Client: My target is a TusA-related sulfurtransferase from Proteinivoraceae: MRKLDARGLACPEPLLMFKRELDLGGSFQLTVDSNVAKENISRFCNSKGVKYQLEEEGAEYTFKVGS

My starting antibody Fv is: VH: QVQLVQSGAELKKPGSSVKVSCKASGYTSTYYTMNWVKQAPGQGLEWIGRIITRFDETHYNQDFKDKATLTVDKSTNTAYMELSSLRSEDTAVYYCARKGPDDIYDWGQGTLVTVSS VL: DIQMTQSPSTLSASVGDRVTITCKASENIFNQLSWYQQKPGKAPKLLIYGATYLHTGVPSRFSGSGSGTDFTLTISSLQPDDFATYYCGQFADYPLTFGQGTKVEVK

Folding the sequences together gives this model.
């Protein structure tokens, strides 16, 4: 599983990074440290029918895609 | 306490260049995104570009691609913006803005660059 | 480029008034919008991020609403400290862009 770190990145970069990894296919996870980034990735996934798991630890959010 | 401290005001002649610094204090990480913003006298805010220190990667507003160069010195935790071929319309206050926790941007105090003959 | 259209350009108000400022994006930006306050000679100060989240230390009389293309900043009861210029800014796509500003001044 590919593990991507988007902490410290300003919007829109985390969502753009997520989209690029999604286009590659397979399993990956991406960690953000922003509520806004978390919500925008979630809304993108929901609008496109992308299944994901979201884990929250403190101010960090990890999206897991694939299985 | 974290803060961004910018270099002092600059008075420049047309055709010269200027390098504005933005030193981060109170941060322990050298991995961040620094944005730069222009505000001409009496005008609104205009995004110049950003640098991602982890990748040493820049992205510029097309209007500034041939005007501004963004760099960072990780050893001093200082970001720089260089403006080349200065003209009177480059007269403005220039801000650095760093992404903080929870989507909070810390802004520097601004650096006035005045270009006059 | 995403254009941000702010209205009104200037607003005259009295202490105690409810003030509403609007910002319209030329395309859907979800909630990727911030509101800033700026006083003369000072850096912009973040008020609202993610369209609706109040930044730490900002008085609760400030609130943000909207999503998609239409966004509103509201000051429920204007205070003397609130006379300033307000900007919205989007961070949905490059180049990052701002509204033209709304100056809130004494009636």
């Amino acid at each position: 599983m590919r593990k991507l770190d988007a902490r410290g990145l300003a919007c829109p970069e985390p969502l753009l990074m997520f989209k690029r990894e999604l286009d590659l296919g397979g399993s990956f996870q991406l960690t953000v440290d922003s509520n806004v980034a978390k919500e925008n990735i979630s809304r993108f996934c929901n609008s496109k029918g992308v299944k994901y798991q979201l884990e929250e630890e403190g101010a960090e959010y990890t999206f897991k895609v694939g299985s | 306490q974290v803060q961004l401290v910018q270099s002092g005001a600059e008075l420049k002649k047309p055709g010269s260049s200027v390098k504005v610094s933005c030193k981060a204090s109170g941060y322990t990480s050298t991995y961040y995104t620094m944005n730069w913003v222009k505000q001409a006298p009496g005008q609104g805010l205009e995004w110049i570009g950003r640098i991602i220190t982890r990748f040493d990667e820049t992205h510029y507003n097309q209007d500034f691609k041939d005007k501004a160069t963004l760099t960072v010195d990780k050893s001093t935790n200082t970001a720089y913006m260089e403006l080349s071929s200065l003209r009177s319309e480059d007269t403005a206050v220039y801000y650095c803005a760093r992404k903080g926790p929870d989507d909070i941007y810390d802004w520097g105090q601004g650096t006035l660059v005045t270009v006059s003959s | 480029d995403i254009q941000m259209t702010q209205s009104p350009s200037t607003l005259s108000a009295s202490v105690g008034d409810r003030v509403t400022i609007t910002c319209k994006a030329s395309e859907n930006i979800f909630n990727q919008l911030s509101w800033y306050q700026q006083k003369p000679g000072k850096a912009p100060k973040l008020l609202i991020y993610g369209a609706t989240y109040l930044h730490t230390g900002v008085p609760s009389r400030f609130s943000g609403s909207g999503s998609g293309t239409d966004f509103t900043l509201t000051i429920s009861s204007l205070q003397p400290d609130d006379f300033a210029t307000y900007y919205c800014g989007q961070f949905a796509d490059y180049p990052l862009t701002f509204g033209q500003g709304t100056k809130v001044e004494v009636k």

How does it sit?

Consultant: All structures and outcomes here come from computation, not experiment. Numbering runs sequentially along each chain; binder residues are marked heavy or light, and the rest are the target's. The heavy chain meets the loop around Ala10, nearby Glu13, and Ser34 through Val36. The light chain covers Cys11, Pro12, Leu16 and the helix bearing Glu39, Asn40 and Arg43.

Client: Heavy Ile52 rests against Leu9 and Glu13, and light Tyr53 hydrogen-bonds to Glu39. What do you expect from heavy I52N with light Y53V?

Consultant: Probably diminished binding. No reliable pose emerges. Lost nonpolar contact or the missing hydroxyl could be responsible.

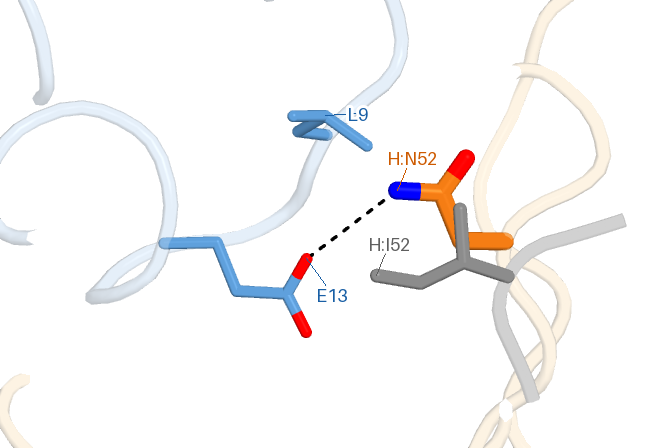
Heavy I52N near Leu9 and Glu13, with the old side chain gray, the new orange and target residues blue. Here and below, any dashes link polar atoms that lie close in one sampled model; some don't hold up in repeat predictions, and the text doesn't count them.

Client: Light Tyr94 lies against Pro12 and Leu16 and hydrogen-bonds to Glu13. Your verdict on light Y94K?

Consultant: Strongly unfavourable; predicted binding plunges, and placement becomes uncertain. Lysine could pair with Glu13, but presumably cannot replace a ring covering nonpolar neighbours.

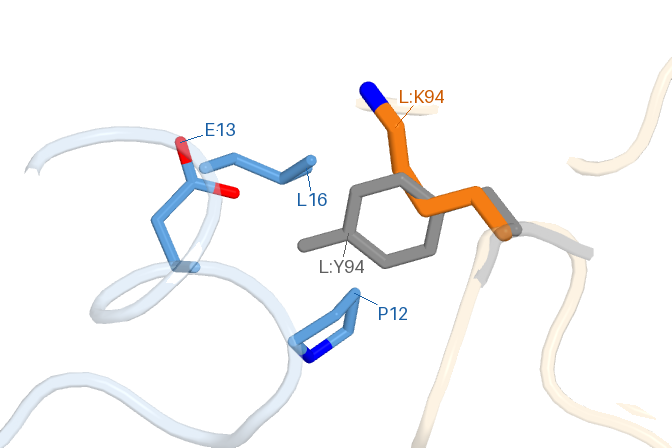
Light Y94K near Pro12, Glu13 and Leu16.

Client: Heavy Arg54 salt-bridges Asp5, while heavy Asp103 hydrogen-bonds to Ser34 and the Asn35 and Val36 backbone. Is heavy R54P/D103E an upgrade?

Consultant: No, a predicted downgrade, without a dependable pose. Proline removes the charge, and glutamate may overreach those hydrogen bonds.

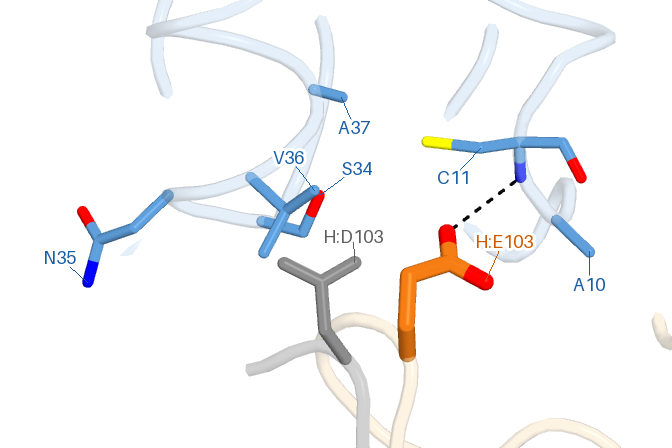
Heavy D103E near Ser34, Asn35 and Val36.

Client: Light Tyr49 touches Val36, and light Leu96 grazes Cys11 and Pro12. Would light Y49H/L96Y disrupt binding?

Consultant: Yes, severely, the predictions say. With no trustworthy pose, crowding by the new tyrosine is only a guess.

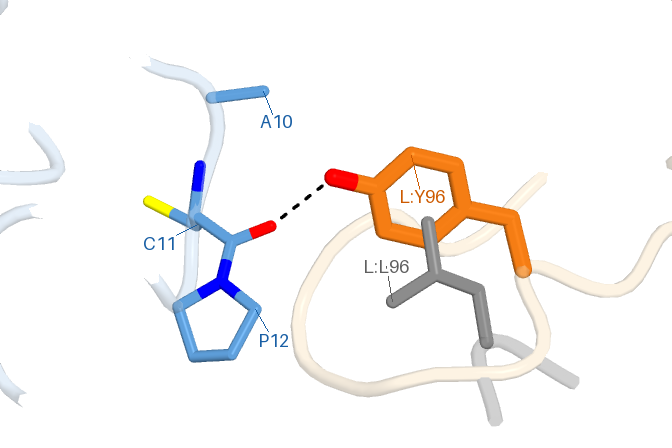
Light L96Y near Ala10, Cys11 and Pro12.

Client: Heavy Lys99 contacts Ala10, and light Phe30 brushes Asn40 and Arg43. Is heavy K99E with light F30S predicted to bind better?

Consultant: No, comparably, so the baseline stays. Heavy Glu99 still meets Ala10, and light Ser30 hydrogen-bonds to Asn40 and Arg43. Neither original side chain seems essential in this pose.

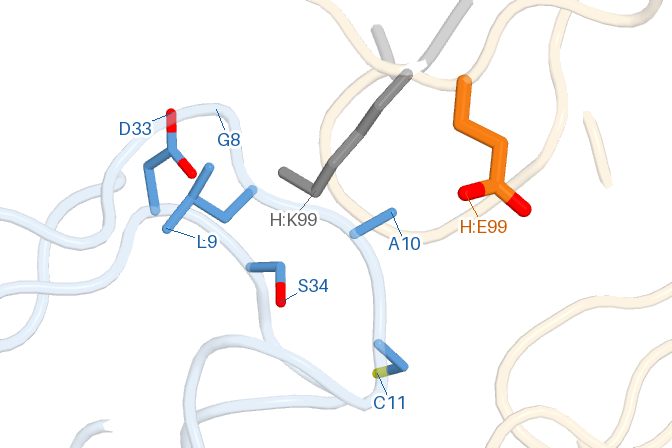
Heavy K99E near Ala10 and Cys11.

Client: Light Asn31 hydrogen-bonds to Glu39 and Asn40, with light Phe30 and Tyr94 as described. What should light F30L/N31D/Y94F do?

Consultant: Probably diminish binding greatly. The pose is unresolved, but aspartate might repel Glu39, and phenylalanine lacks the hydroxyl for Glu13.

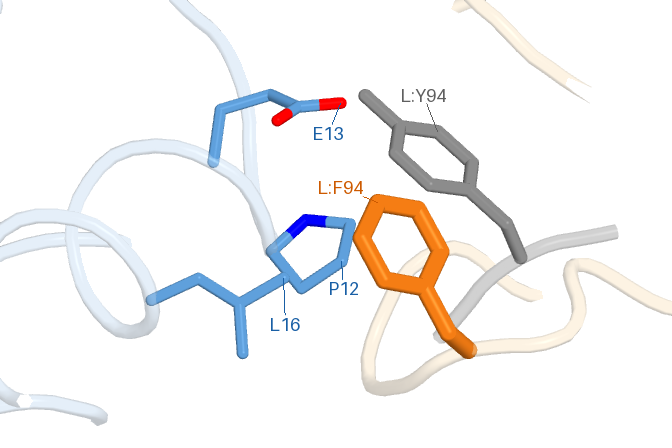
Light Y94F near Pro12, Glu13 and Leu16.

Client: Heavy Lys99 meets Ala10, and heavy Gly100 has no consistent contact. How do you judge heavy K99A/G100T?

Consultant: Very favourable; predicted binding rises sharply, making this the baseline. Both new residues merely skim Ala10. Heavy Arg50 trades its Glu13 salt bridge for a Cys11 backbone hydrogen bond, heavy His59 bonds to Glu13, and heavy Asp102 reaches Ser34. The pair may act indirectly, by reshaping CDR-H3.

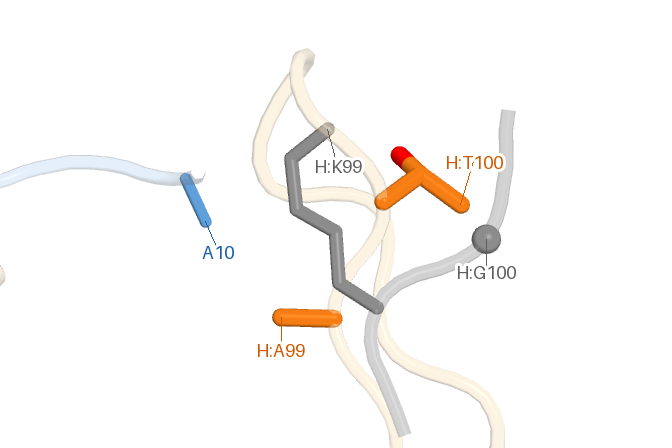
Heavy K99A/G100T near Ala10.

Client: Heavy Arg54 now engages Asp5 and the Arg7 backbone, and light Tyr53 contacts Val36 and Glu39. Does heavy R54H with light Y53L beat the baseline?

Consultant: No, it's a predicted downgrade. Neither replacement keeps a steady contact, probably because both are too short.

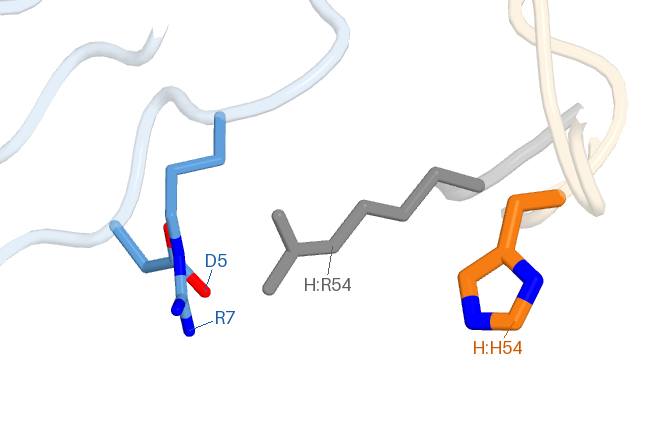
Heavy R54H near Asp5 and Arg7.

Client: Light Tyr94 spans Pro12, Glu13 and Leu16, and light Leu96 now rests on Pro12. Would light Y94W/L96P disrupt binding?

Consultant: Yes, badly in the prediction, leaving no credible pose. Tryptophan may be too bulky, or proline may distort CDR-L3.

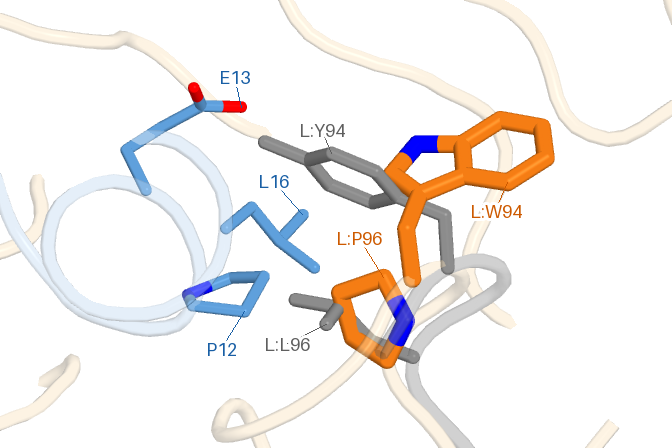
Light Y94W/L96P near Pro12, Glu13 and Leu16.

Client: Light Asn31 still hydrogen-bonds to Glu39. Is light N31G predicted to be the better binder?

Consultant: Yes, predicted better, and it becomes the baseline. Glycine only grazes Asn40 and Arg43, but the light Phe30 backbone now bonds to Arg43, and light Tyr53 to Asn35. Extra room or flexibility probably lets the loop settle against the helix.

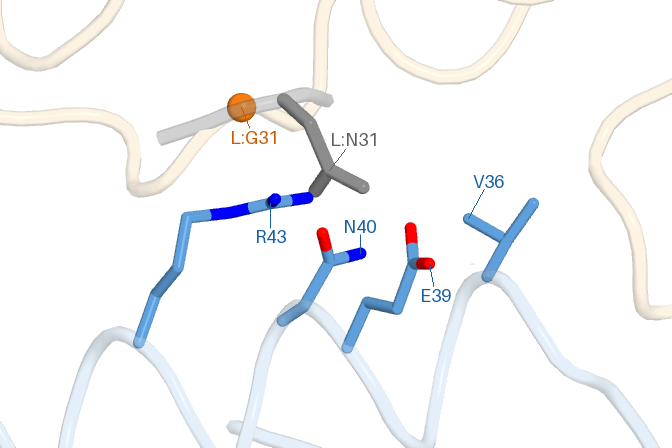
Light N31G near Glu39, Asn40 and Arg43.

Client: Light Phe30 now lies against Leu15, Arg43 and Phe44, and light Gln32 against Cys11 and Asn40. What is expected of light F30Y/Q32M?

Consultant: Probably improved binding, so both carry forward. Light Tyr30 retains Arg43 and Phe44, while light Met32 adds Pro12 and Leu15 to glutamine's contacts. Flexible, nonpolar methionine plausibly suits this greasy patch, though the substitutions come together.

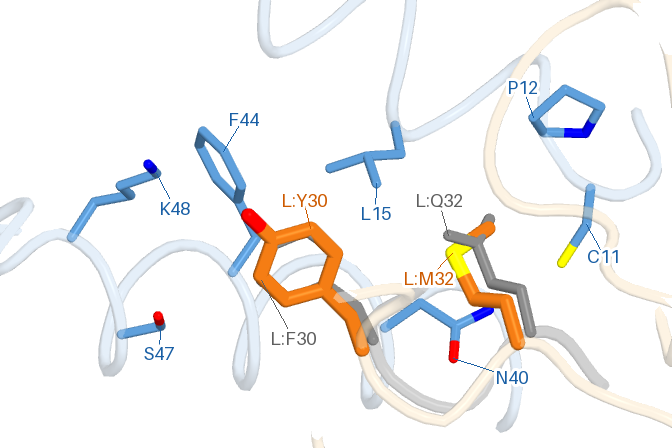
Light F30Y/Q32M near Cys11, Pro12, Leu15, Asn40 and Phe44.

Client: Light Tyr53 touches and hydrogen-bonds to Glu39. Your verdict on light Y53W?

Consultant: Neutral; predicted binding is flat, and tyrosine stays. Tryptophan loses the hydrogen bond but covers Val36 and Glu39, perhaps an even trade.

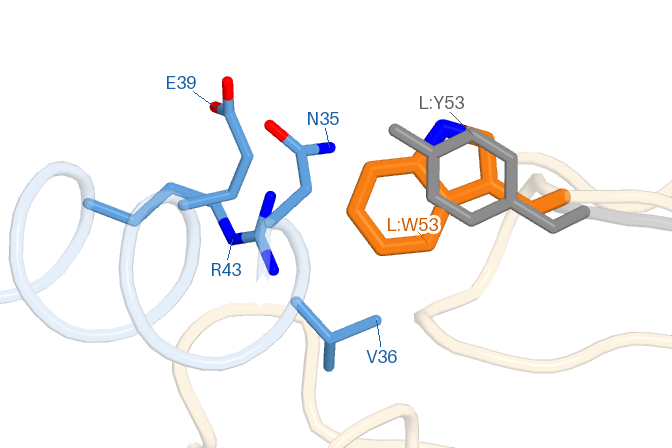
Light Y53W near Val36 and Glu39.

Client: Heavy Ile52 touches Glu13, heavy Pro101 meets Gly8 and Ser34, and heavy Asp103 now bonds to the Cys11 backbone. Is heavy I52V/P101D/D103P an upgrade?

Consultant: No, a large predicted downgrade. Heavy Val52 scarcely reaches Leu9, heavy Asp101 keeps only Ser34, and heavy Pro103 loses the Cys11 bond. An acid near Asp33 may also hurt.

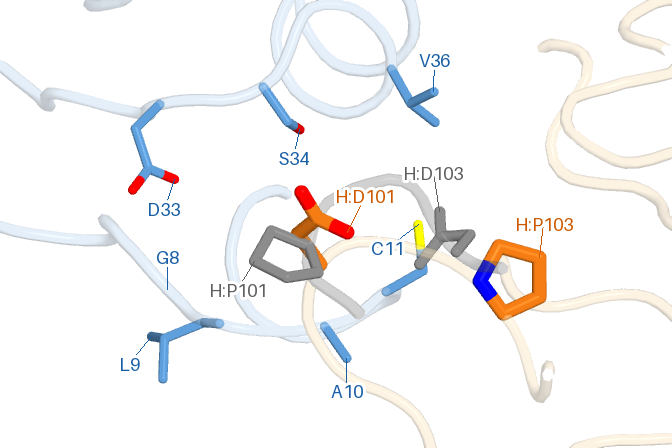
Heavy P101D/D103P near Gly8, Cys11, Asp33 and Ser34.

Client: Light Tyr30 lies along Arg43 and Phe44, its backbone bonding to Arg43. Would light Y30Q disrupt binding?

Consultant: Yes, predicted binding weakens. Glutamine only skims that surface and loses the backbone bond. Serine is tolerated in the earlier pose, so a ring apparently matters once this loop nestles against the helix.

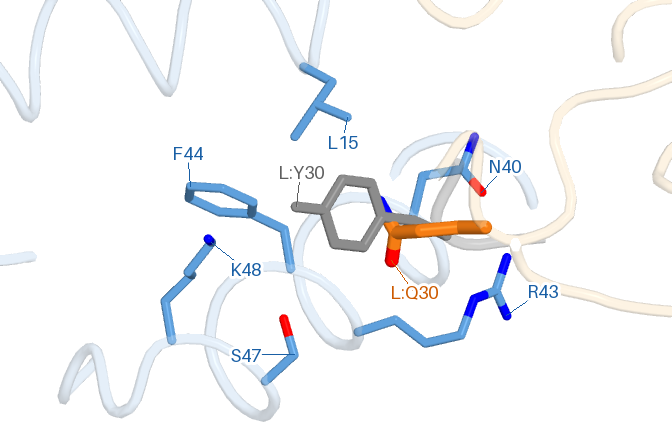
Light Y30Q near Leu15, Asn40, Arg43 and Phe44.

Client: Heavy Tyr31 contacts Gly8, light Tyr49 contacts Val36, and light Asp93 brushes Pro12 and Leu16. Is heavy Y31I with light Y49A/D93G predicted better?

Consultant: No, predicted worse. Heavy Ile31 hardly reaches Gly8, light Ala49 leaves Val36, and light Gly93 only grazes Pro12. Smaller side chains likely surrender useful surface.

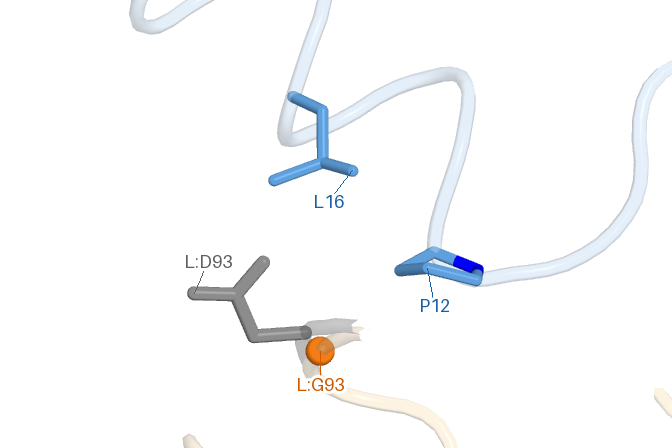
Light D93G near Pro12 and Leu16.

Client: Heavy Asp56 has no steady contact, heavy Pro101 meets Gly8 and Ser34, and light Phe91 touches Cys11. What do you expect from heavy D56G/P101K with light F91Q?

Consultant: Probably improved binding, and all three join the baseline. Heavy Lys101 keeps proline's contacts and salt-bridges Asp33, heavy Gly56 stays clear, and light Gln91 brushes Cys11 and Pro12. Heavy Arg50 regains its Glu13 salt bridge, while heavy Arg54 loses its own to Asp5. The lysine's charge pairing is a plausible contributor, though no variant isolates it.

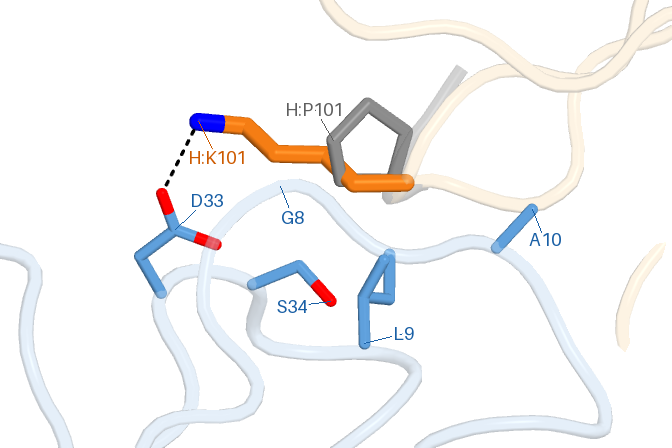
Heavy P101K near Gly8, Asp33 and Ser34.

Client: Heavy Asp103 contacts Cys11 and Val36, light Tyr30 spans Arg43, Phe44 and Ser47, and light Tyr94 still bonds to Glu13. Your verdict on heavy D103I with light Y30T/Y94H?

Consultant: Strongly unfavourable; predicted binding collapses, with no convincing pose. Several anchors change at once, so blame cannot be apportioned.

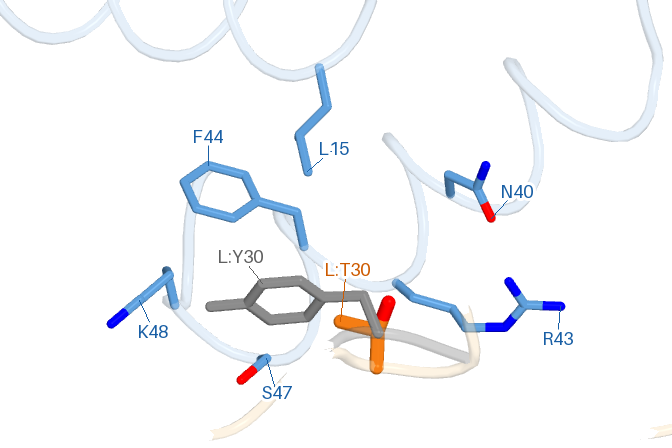
Light Y30T near Arg43, Phe44 and Ser47.

Client: With light Tyr30 on that same patch, is light Y30F an upgrade?

Consultant: No, a predicted sideways move, so tyrosine stays. Phenylalanine makes the same contacts, implying the hydroxyl is dispensable. That also points to light Met32 as the likelier source of the F30Y/Q32M gain.

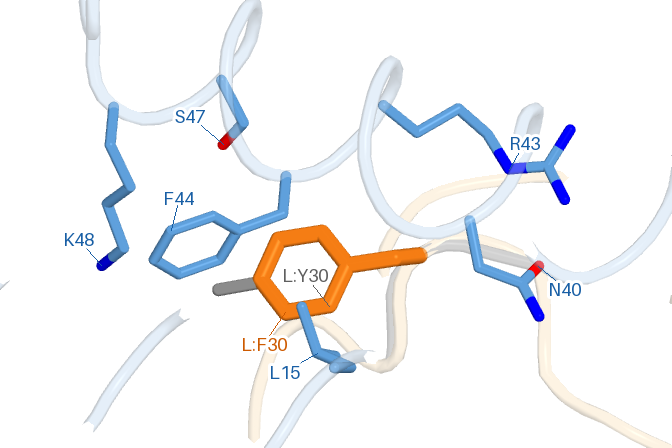
Light Y30F near Arg43, Phe44 and Ser47.

Client: Which design is best overall?

Consultant: The one carrying heavy D56G/K99A/G100T/P101K and light F30Y/N31G/Q32M/F91Q. It has a confidently modelled interface and is predicted to bind far better than the start: VH: QVQLVQSGAELKKPGSSVKVSCKASGYTSTYYTMNWVKQAPGQGLEWIGRIITRFGETHYNQDFKDKATLTVDKSTNTAYMELSSLRSEDTAVYYCARATKDDIYDWGQGTLVTVSS VL: DIQMTQSPSTLSASVGDRVTITCKASENIYGMLSWYQQKPGKAPKLLIYGATYLHTGVPSRFSGSGSGTDFTLTISSLQPDDFATYYCGQQADYPLTFGQGTKVEVK

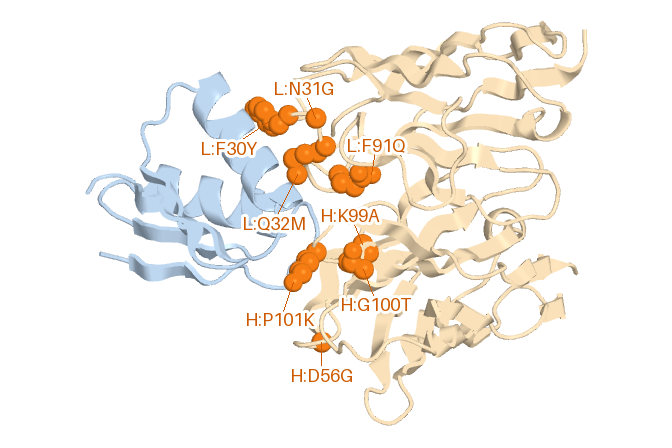
The final complex, with the target pale blue, the binder pale orange and side chains differing from the start as orange spheres.

Client: What does this target want from a binder?

Consultant: The predictions favor nonpolar cover over Cys11, Pro12, Leu15 and Leu16, supplied by light Met32, Tyr94 and Leu96. Along the helix from Val36 to Ser47, they favor aromatic rings at light 30, 49 and 53, with glycine at light 31. Positive charges from heavy Arg50 and Lys101 complement Glu13 and Asp33. Heavy Ile52 covers Leu9, heavy Asp103 sits against Cys11 and Val36, and the heavy Ala99/Thr100 pair seems to help indirectly.

They argue most strongly against replacing light Tyr94, since every variant doing so fares far worse, although only lysine is tried alone. Avoid glutamine at light 30 too. Changing heavy Ile52 or Asp103, or shrinking light Tyr49 or Tyr53, also looks risky, but that evidence comes only from combined substitutions.